Client: One residue at this site stands out: a cysteine on an exposed loop, with a valine before it and glycine after. The target is immunity protein 26 of a polymorphic toxin system, from Betaproteobacteria, and the binder is a 64-residue minibinder. Here are the two chains.
Target sequence: MKIPPTNLVVLKKTRRQPEPGDIFAFQLEQMPDRYFFGRVVATDTKIGNVRDFEAVLIYLYHASSPSKTDIPSLAPTDLLVPPIGANRLPWTRGFFEVVRSGPNTAADLLPQHCFRDVRGWFFDEYGNRLPEAVEPVGVCGVAGIGAIDDNISKALGLPLKEDASSD
Starting binder sequence: MEFNEALAERLYRQFSKQVAYENRPAFRKALRQFMKENGITSLDDLSDKVLERLSKLSEEFMEE

The predicted pose of the binder on its target:
Amino acid sequence: MKIPPTNLVVLKKTRRQPEPGDIFAFQLEQMPDRYFFGRVVATDTKIGNVRDFEAVLIYLYHASSPSKTDIPSLAPTDLLVPPIGANRLPWTRGFFEVVRSGPNTAADLLPQHCFRDVRGWFFDEYGNRLPEAVEPVGVCGVAGIGAIDDNISKALGLPLKEDASSD
Amino acid sequence: MEFNEALAERLYRQFSKQVAYENRPAFRKALRQFMKENGITSLDDLSDKVLERLSKLSEEFMEE
């Protein structure tokens, strides 16, 4: 029997591109009675060391709901993991399903984003160097489905699928 | 000059984040070859341009 590649389940595949302000839902196979939520903060970011690639900056929240349409309060002080620079595959492959659109407000956002690179230097989401860490500190680089699944799984105390299928 | 295994793992952890799961072994080999070809042996060798090249290398492995 084939083991699924992720703890994240496919909700709804789409060709729609993520847009700033989108609220999306996601779900883990081990927690079938609830949905978690995220927010698209920006889609033009330079997280990581690639000038020609624009990462989708996302928040992933602790808050959950038994319904994708019953969106709980989503505070930037209640993130499941530090902010992530993502590629677009989570939406096109259907792991992140947009359930609400509309612009972000200042209250929705952290006052300063901060990412650490492999050298231990800190940058904002546009590549400007910061003199010191500003919590929460994310990791530079663009995350695909596997890394996102790993981060969510660790934060929720779930076994990693990478461990089960890693060679 | 000896190959820096610890640095290779540190770079792998950082740059494999968007690498397709099935392509990770191939990316690890490509990363190690990149380090050898470019004389990357310490953190001091990691310029912004080198890091950009590593990010672009990882992009070649994100699909499949």
């Amino acid at each position: 029997m084939k083991i699924p590649p992720t703890n994240l389940v496919v909700l709804k595949k789409t060709r729609r591109q993520p847009e700033p302000g989108d609220i999306f839902a996601f779900q883990l196979e081990q927690m079938p009675d609830r949905y978690f939520f995220g927010r698209v903060v920006a889609t033009d970011t330079k997280i990581g060391n690639v000038r020609d690639f624009e990462a989708v900056l996302i928040y992933l929240y602790h808050a959950s709901s038994p319904s994708k349409t019953d969106i709980p309060s989503l505070a930037p002080t209640d993130l499941l993991v530090p902010p992530i620079g993502a590629n677009r595959l989570p939406w096109t492959r259907g792991f992140f399903e947009v359930v609400r659109s509309g612009p972000n407000t200042a209250a929705d956002l952290l006052p300063q984003h901060c990412f650490r690179d492999v050298r231990g230097w800190f940058f904002d989401e546009y590549g400007n160097r910061l003199p010191e860490a500003v919590e929460p500190v994310g990791v530079c680089g663009v995350a695909g489905i596997g890394a996102i699944d790993d981060n969510i799984s660790k934060a929720l105390g779930l076994p990693l699928k990478e461990d089960a299928s890693s060679d | 000059m000896e190959f820096n295994e610890a640095l290779a793992e540190r770079l792998y952890r950082q740059f494999s984040k968007q690498v397709a799961y099935e392509n990770r072994p191939a990316f690890r080999k490509a990363l190690r070859q990149f380090m050898k070809e470019n004389g990357i042996t310490s953190l001091d060798d990691l310029s912004d341009k080198v890091l950009e090249r590593l990010s672009k290398l990882s992009e070649e492995f994100m699909e499949e």
What surrounds that cysteine?

Consultant: It is the target's Cys140, in a loop running from Val139 to Gly144. Beyond the loop, a helix carries two acids, Asp149 and Asp150. On another side lie Val118 and Arg119, and further out Asn87, Leu89 and Arg93. The binder has three helices. Its first lies along Val118 and the cysteine loop, its second faces the acids, and its third runs past Arg119 towards Val50 and Arg51. Everything here, from the structures to the effects on binding, is a computed inference; none of it has been observed at the bench.

Client: Start with the loop between the binder's first two helices. What is the expected binding outcome of Gln18Ile?

Consultant: Probably much improved binding, so the edit is carried forward into the parent. Gln18 packs on the target's Val142 and pairs with it backbone to backbone. Ile18 keeps both contacts and adds packing on the target's Asn87. A likely reason is that a greasy side chain suits Val142 better than a polar one.

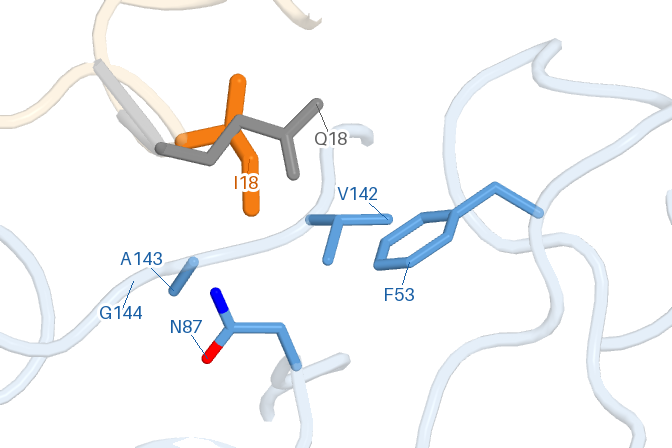
Close-up of Gln18Ile, with the old side chain in gray, the new one in orange and the target's Phe53, Asn87, Val142, Ala143 and Gly144 in blue. Only one of the repeated predictions is pictured each time, with dashes for its possible hydrogen bonds; the text counts only contacts that most of the models share.

Client: Next, two edits together: Tyr21Lys at the start of the second helix and Glu52Gln on the third. I only have budget for variants that improve binding. Does this pair qualify?

Consultant: It qualifies; predicted binding goes up, and both edits join the parent. Tyr21 packs on the target's Pro4, Gly146 and Lys161, and hydrogen-bonds to Asp149, Asp150 and the backbone of Gly146. Lys21 packs on Pro4 and Asp163, forms a salt bridge with Asp150 and bonds to the backbone of Lys161. Meanwhile Glu52 gives up a salt bridge with the target's Arg51, and Gln52 only grazes that area. Lysine's charge suits the acids, but tyrosine already reached them, so the contacts don't settle where the gain comes from. Nor can it be divided between the edits.

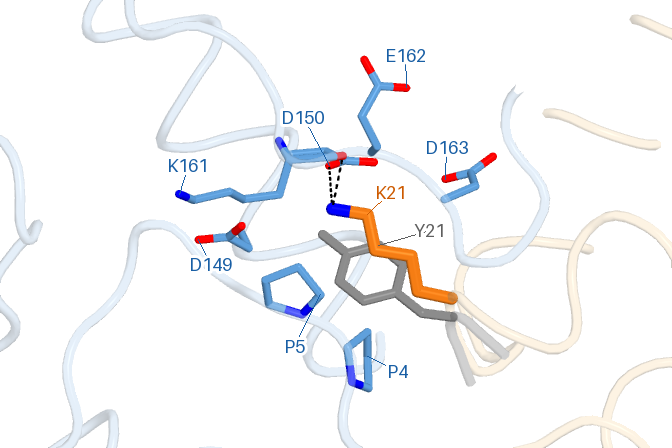
Close-up of Tyr21Lys, with the target's Pro4, Pro5, Asp149, Asp150, Lys161, Glu162 and Asp163.

Client: Now Arg10Asn on the first helix, with Lys21Gln. Does this step sacrifice binding strength?

Consultant: Yes, a large loss of strength is predicted, and the parent stays as it was. In the parent, Arg10 packs on the target's Val118 and bonds to its backbone, while Lys21 has the salt bridge with Asp150. With both edits, the model finds no placement it can trust, so there are no new contacts to read. Losing two positive charges may matter, since one of them faces an acid, but the pair leaves the blame shared.

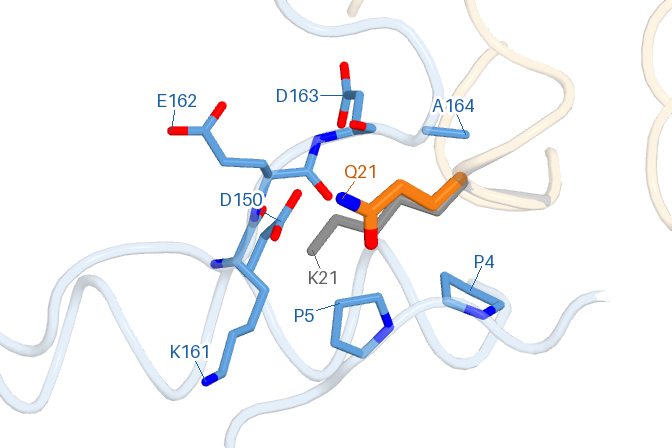
Close-up of Lys21Gln, the variant laid onto the earlier design's pose, with the target's Pro4, Pro5, Asp150, Lys161, Glu162, Asp163 and Ala164.

Client: Evaluate Lys17Gln, near the end of the first helix, together with Glu63Asp close to the binder's tail: better binder, worse binder, or equivalent?

Consultant: Better binder, by prediction, and both edits are kept in the parent. Lys17 bonds to the backbone of the target's Val139 and Gly141 and packs on Gly141, Val142, Ala143 and Ala147. Gln17 bonds to the backbone of Cys140 and packs on Ala143 and Ala147. Either way, the backbone pairing with Gly144 survives. Glu63 packs on Leu89, Gly144 and Ile145 and bonds to the backbone of Ile145 and Gly146; Asp63 keeps only Leu89. The count of contacts falls while the prediction rises, so the contacts don't explain this gain.

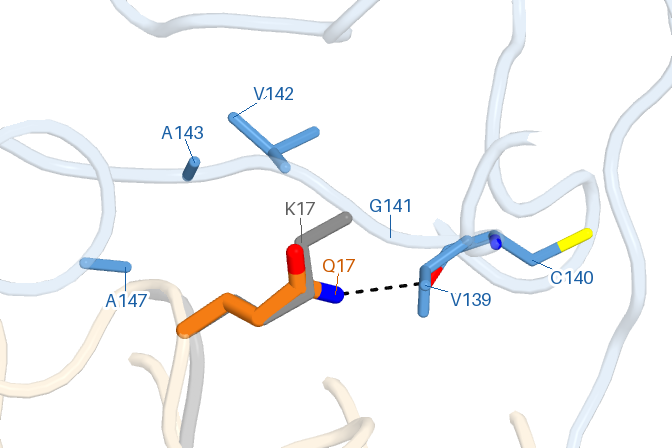
Close-up of Lys17Gln, with the target's Val139, Cys140, Gly141, Val142, Ala143 and Ala147.

Client: On the third helix, would you be able to tell me whether Glu59Met damages the interface between this binder and the target?

Consultant: No, binding likely holds at about the same level, though with no gain the parent is unchanged. Glu59 merely brushes the target's Arg51 and Phe53. Met59 packs on Val50 and Phe53, as a greasy side chain might. Elsewhere, the binder's Glu64 loses its backbone hydrogen bond to the target's Arg93, which may offset the new packing.

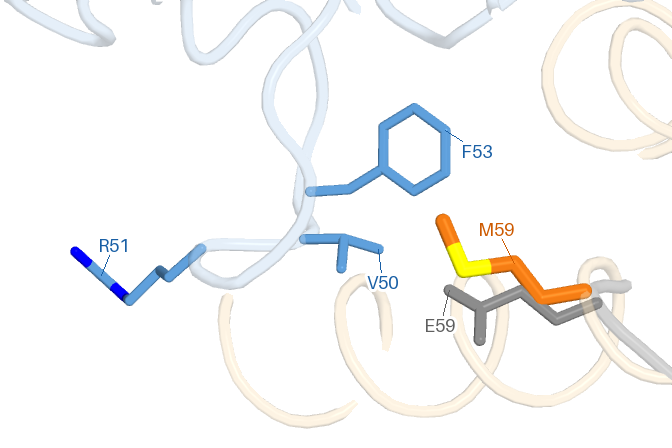
Close-up of Glu59Met, with the target's Val50, Arg51 and Phe53.

Client: Take Leu46Arg, in the loop before the third helix, and Met62Ile near the tail. Does the pair weaken binding?

Consultant: Yes, it does, and by a wide margin in the prediction; the parent stands. Leu46 packs on the target's Val118 and Arg119, whereas Arg46 finds no lasting contact. The likely problem is a positive charge placed near the target's own arginine. Residue 62 touches the target only lightly before and after, at Asn87 and then also Leu89. That makes Leu46Arg the likelier culprit, without proving it.

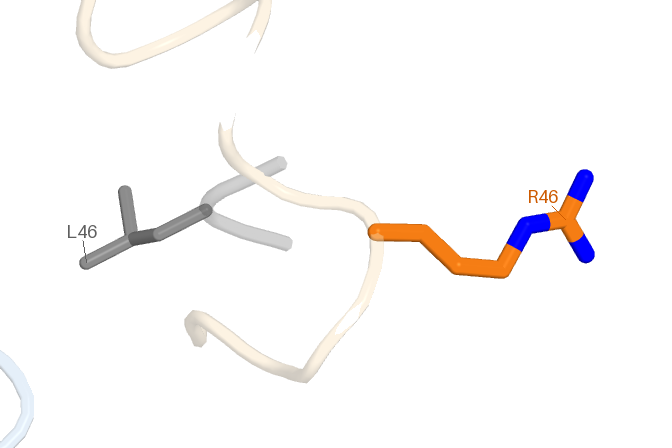
Close-up of Leu46Arg, the old binder laid onto the new pose, with no target residue close enough to be drawn.

Client: What is the expected binding outcome of Gln14Arg, mid-way along the first helix, with Leu43Met in the loop after the second?

Consultant: Probably much diminished binding, so neither edit is kept. Gln14 bonds to the backbone of the target's Val118 and packs on Cys140. Arg14 swaps those roles, packing on Val118 and bonding to the backbone of Cys140. Met43 packs on Arg119, which Leu43 hardly reached. Nearby, Gln17 loses its bond to Cys140, Ile18 its packing on Asn87, and Lys21 its salt bridge with Asp149. The larger, charged arginine may disturb these neighbours, but the two edits aren't separated.

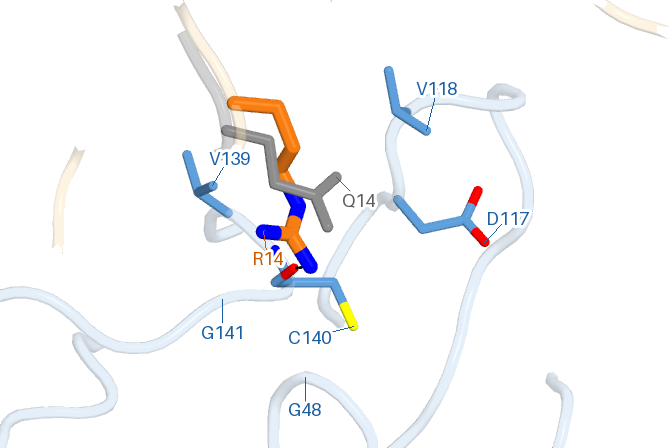
Close-up of Gln14Arg, with the target's Gly48, Asp117, Val118, Val139, Cys140 and Gly141.

Client: Does Arg24Tyr on the second helix, paired with Leu46Phe, qualify for a budget that only covers improvements?

Consultant: It doesn't; predicted binding goes down sharply, and the parent is retained. Arg24 makes a salt bridge with the target's Asp150. Tyr24 packs on Asp163 instead and has no charge to offer an acid, which may be part of the loss. Phe46 still packs on Arg119 but no longer on Val118. The harm can't be assigned to one edit.

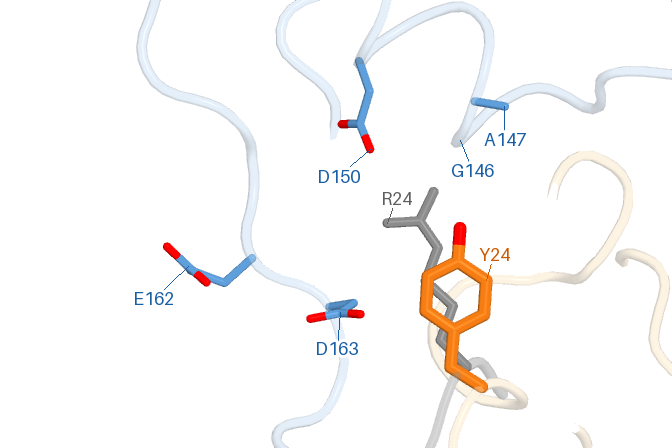
Close-up of Arg24Tyr, with the target's Gly146, Ala147, Asp150, Glu162 and Asp163.

Client: Does Leu51Ile on the third helix, with Glu64Lys at the tail, sacrifice binding strength?

Consultant: No, predicted strength is preserved, about level with the parent, which remains in place. Leu51 packs on the target's Arg119; Ile51 packs on Asn49, Val118 and Arg119. The two are similar greasy side chains, so near-equivalence is reasonable. Residue 64 holds Arg93 through its own backbone, and that bond persists with lysine.

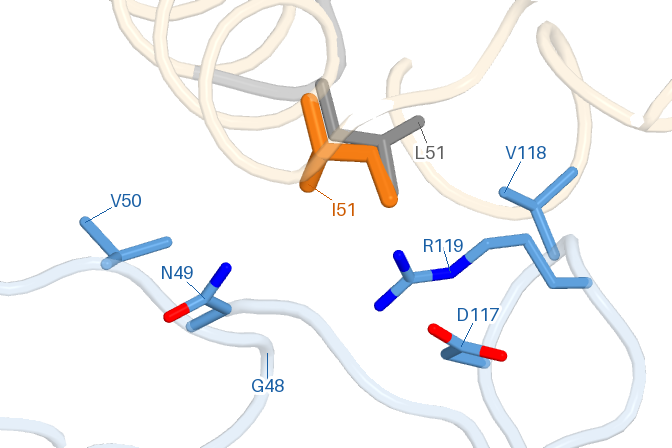
Close-up of Leu51Ile, with the target's Gly48, Asn49, Val50, Asp117, Val118 and Arg119.

Client: Evaluate Gln14Arg again, this time with Glu59Gln: better binder, worse binder, or equivalent?

Consultant: Worse binder, by prediction, and the parent doesn't change. Arg14 packs on the target's Val118 and Cys140 and bonds to the backbone of Cys140. As before, Gln17 loses its own bond to Cys140 and Lys21 its salt bridge with Asp149. Residue 59 barely meets the target in either form. Arginine at 14 has now appeared in two losing pairs, which makes it suspect, though it has not been tried alone.

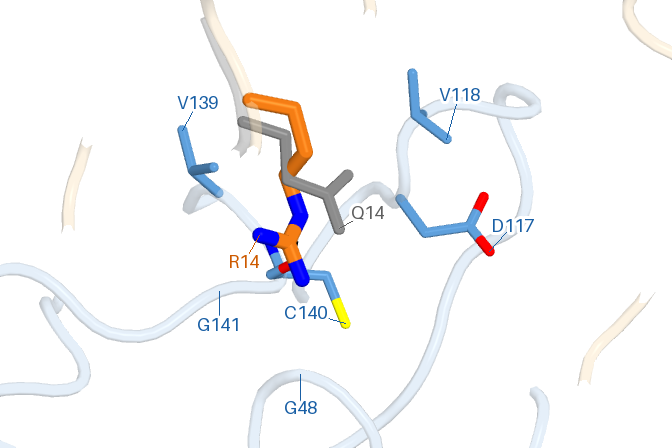
Close-up of Gln14Arg from the pair with Glu59Gln, with the target's Gly48, Asp117, Val118, Val139, Cys140 and Gly141.

Client: Would you be able to tell me whether Lys21Gly, combined with Ser58Gln on the third helix, damages the interface?

Consultant: Yes, binding likely suffers badly, and the parent is kept. Lys21 packs on the target's Gly146, forms salt bridges with Asp149 and Asp150, and bonds to the backbone of Lys161. Gly21 has no side chain to do any of this and only grazes Ala164. Residue 58 goes from no lasting contact to a faint touch on Val50, so the loss probably lies mostly at 21.

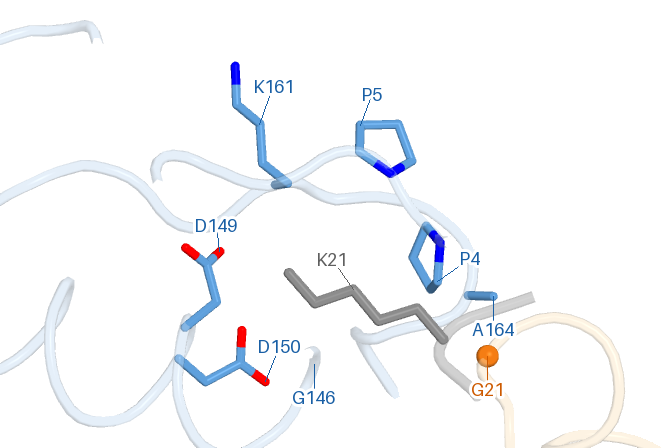
Close-up of Lys21Gly, with the target's Pro4, Pro5, Gly146, Asp149, Asp150, Lys161 and Ala164.

Client: Does Lys21Arg, with Leu46Val, weaken binding?

Consultant: No, binding looks essentially unaffected in the prediction, and the parent carries on. Arg21 keeps both salt bridges, to the target's Asp149 and Asp150, and bonds to the backbone of Pro5 and Gly146 instead of Lys161. Val46 still packs on Arg119 but loses Val118. Keeping the positive charge at 21 and a greasy side chain at 46 plausibly explains the tie.

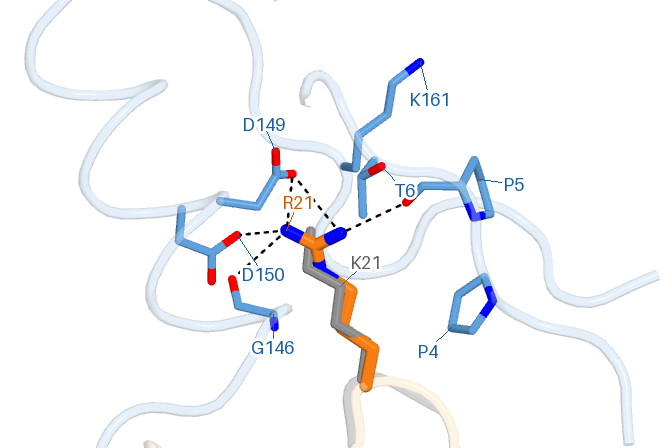
Close-up of Lys21Arg, with the target's Pro4, Pro5, Thr6, Gly146, Asp149, Asp150 and Lys161.

Client: What is the expected binding outcome of Gln52Glu with Glu64Gln?

Consultant: Probably unchanged binding, so the parent stays. Gln52 makes no lasting contact in the parent, and Glu52 only skims the target's Asn49 and Val50. Residue 64 again keeps its backbone bond to Arg93, which plausibly makes its side chain less important.

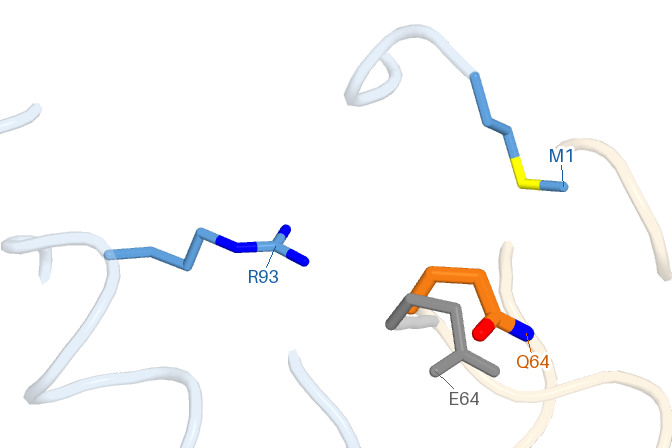
Close-up of Glu64Gln, with the target's Met1 and Arg93.

Client: Asp63Glu, alone. Does it qualify as an improvement?

Consultant: It doesn't; predicted binding is about flat, and Asp63 remains in the parent. Asp63 packs on the target's Leu89. Glu63 adds packing on Pro4 and a salt bridge with Arg93, yet shows no clear benefit, and the contacts don't say why. There is a lesson about the earlier pair, though. Restoring glutamate costs little, so the gain from Lys17Gln with Glu63Asp probably came mostly from position 17.

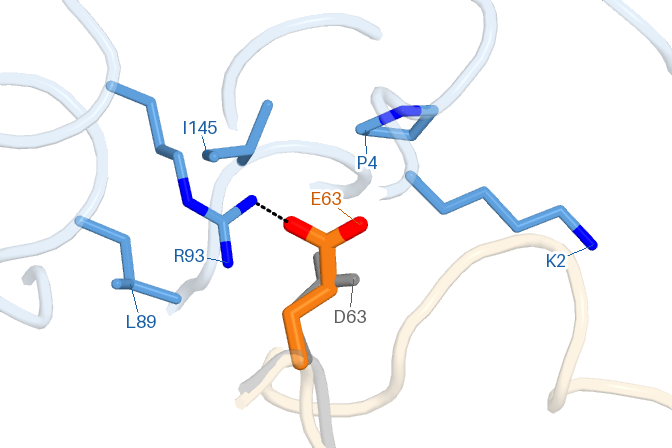
Close-up of Asp63Glu, with the target's Lys2, Pro4, Leu89, Arg93 and Ile145.

Client: Does Arg10Glu, also alone, sacrifice binding strength?

Consultant: No, predicted strength is preserved at about the same level, and the parent is unchanged. Arg10 packs on the target's Val118 and bonds to its backbone, while Glu10 hardly meets it. Even a reversed charge is tolerated, so this contact seems to contribute little. That shifts suspicion for the Arg10Asn and Lys21Gln failure towards Lys21Gln, although asparagine itself was never isolated.

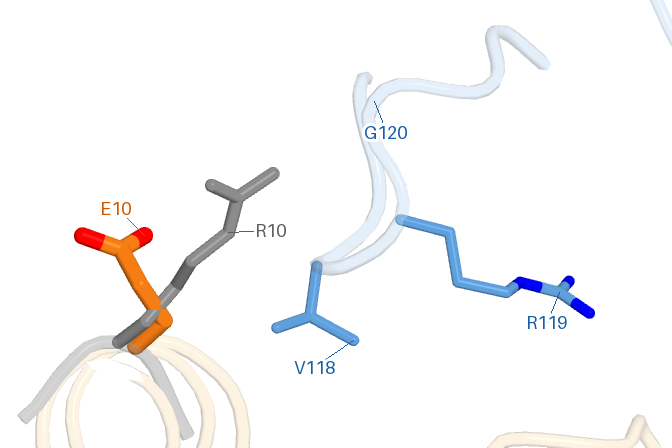
Close-up of Arg10Glu, with the target's Val118, Arg119 and Gly120.

Client: Evaluate Lys21Tyr with Gln52Glu, which puts the starting residues back at both positions: better binder, worse binder, or equivalent?

Consultant: Equivalent, or close to it, by prediction; the parent keeps Lys21 and Gln52. Tyr21 packs on the target's Pro5, Gly146, Lys161 and Glu162, and hydrogen-bonds to Asp149, Asp150 and the backbone of Gly146. A large side chain that can hydrogen-bond seems able to stand in for a charged one. The earlier advantage of the reverse swap doesn't reappear in this parent, so it may depend on the rest of the sequence.

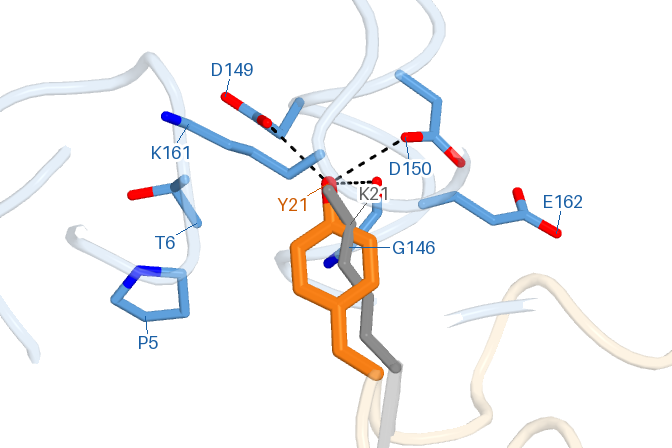
Close-up of Lys21Tyr, with the target's Pro5, Thr6, Gly146, Asp149, Asp150, Lys161 and Glu162.

Client: Would you be able to tell me whether Lys21Ala, with Leu46Arg, damages the interface?

Consultant: Yes, binding likely suffers heavily, and the parent holds. Ala21 is too short to replace lysine's contacts with the two aspartates and just touches the target's Glu162. Arg46 again finds no lasting contact where Leu46 packed on Val118 and Arg119. Both changes look harmful, but their shares are unknown.

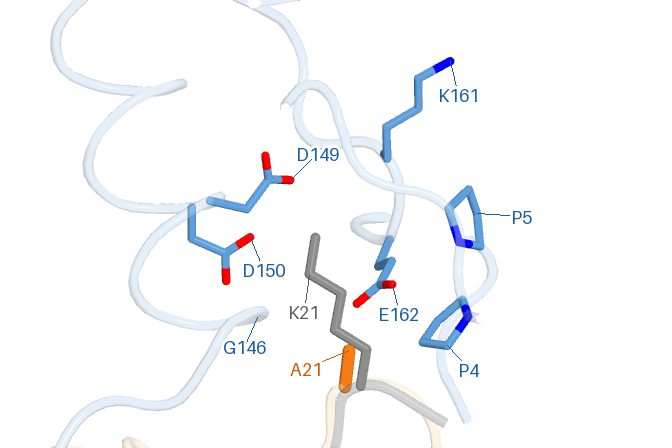
Close-up of Lys21Ala, with the target's Pro4, Pro5, Gly146, Asp149, Asp150, Lys161 and Glu162.

Client: And Ile18Leu with Gln52Glu: does that weaken binding?

Consultant: No, predicted binding looks about the same, and the parent is left as it is. Leu18 keeps the packing on the target's Asn87 and Val142 and the backbone pairing with Val142, and adds Phe53. Glu52 packs on Arg51. One greasy side chain replaces another at 18, which fits the tie.

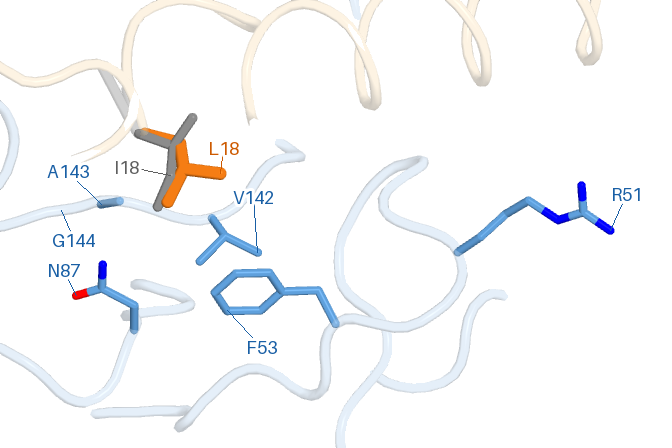
Close-up of Ile18Leu, with the target's Arg51, Phe53, Asn87, Val142, Ala143 and Gly144.

Client: So which design comes out on top?

Consultant: The parent set by Lys17Gln with Glu63Asp, which also carries Gln18Ile, Tyr21Lys and Glu52Gln. It is predicted to bind far better than the start.
Best design sequence: MEFNEALAERLYRQFSQIVAKENRPAFRKALRQFMKENGITSLDDLSDKVLQRLSKLSEEFMDE

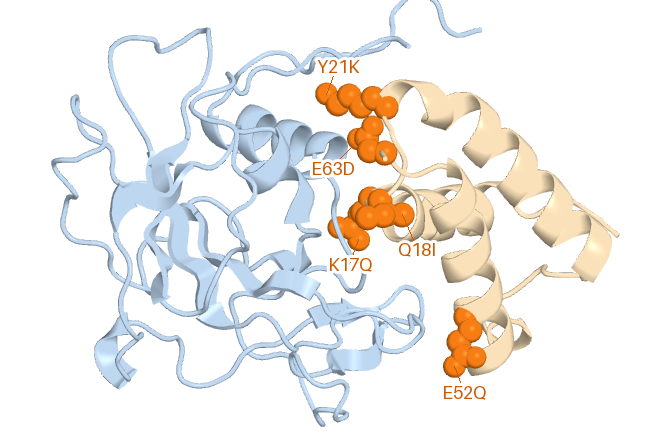
The whole complex, with the target in pale blue, the binder in pale orange and the side chains that differ from the start as orange spheres.

Client: What does this target want from a binder?

Consultant: The predictions favor a greasy side chain at binder position 18, isoleucine or leucine, against the target's Val142 and Asn87. At 21 they favor one that reaches Asp149 and Asp150: lysine, arginine or tyrosine. Glycine, alanine and glutamine there all appeared in badly losing pairs, so they are best avoided, though none was tested alone.

At 17, glutamine beside the cysteine loop looks better than lysine, for reasons the contacts don't show. At 14, glutamine is the safer choice, since arginine lost in both its pairs. At 46, leucine or valine suits Val118 and Arg119; arginine lost heavily twice, and phenylalanine is doubtful, always with a partner edit. Leucine or isoleucine serves at 51. Arg24, facing Asp150, is worth keeping, but its one replacement came with Leu46Phe.

Positions 10, 52, 59, 63 and 64 look forgiving in most of the changes tried. They are places to adjust other properties, not where the predictions place the main hold on this target.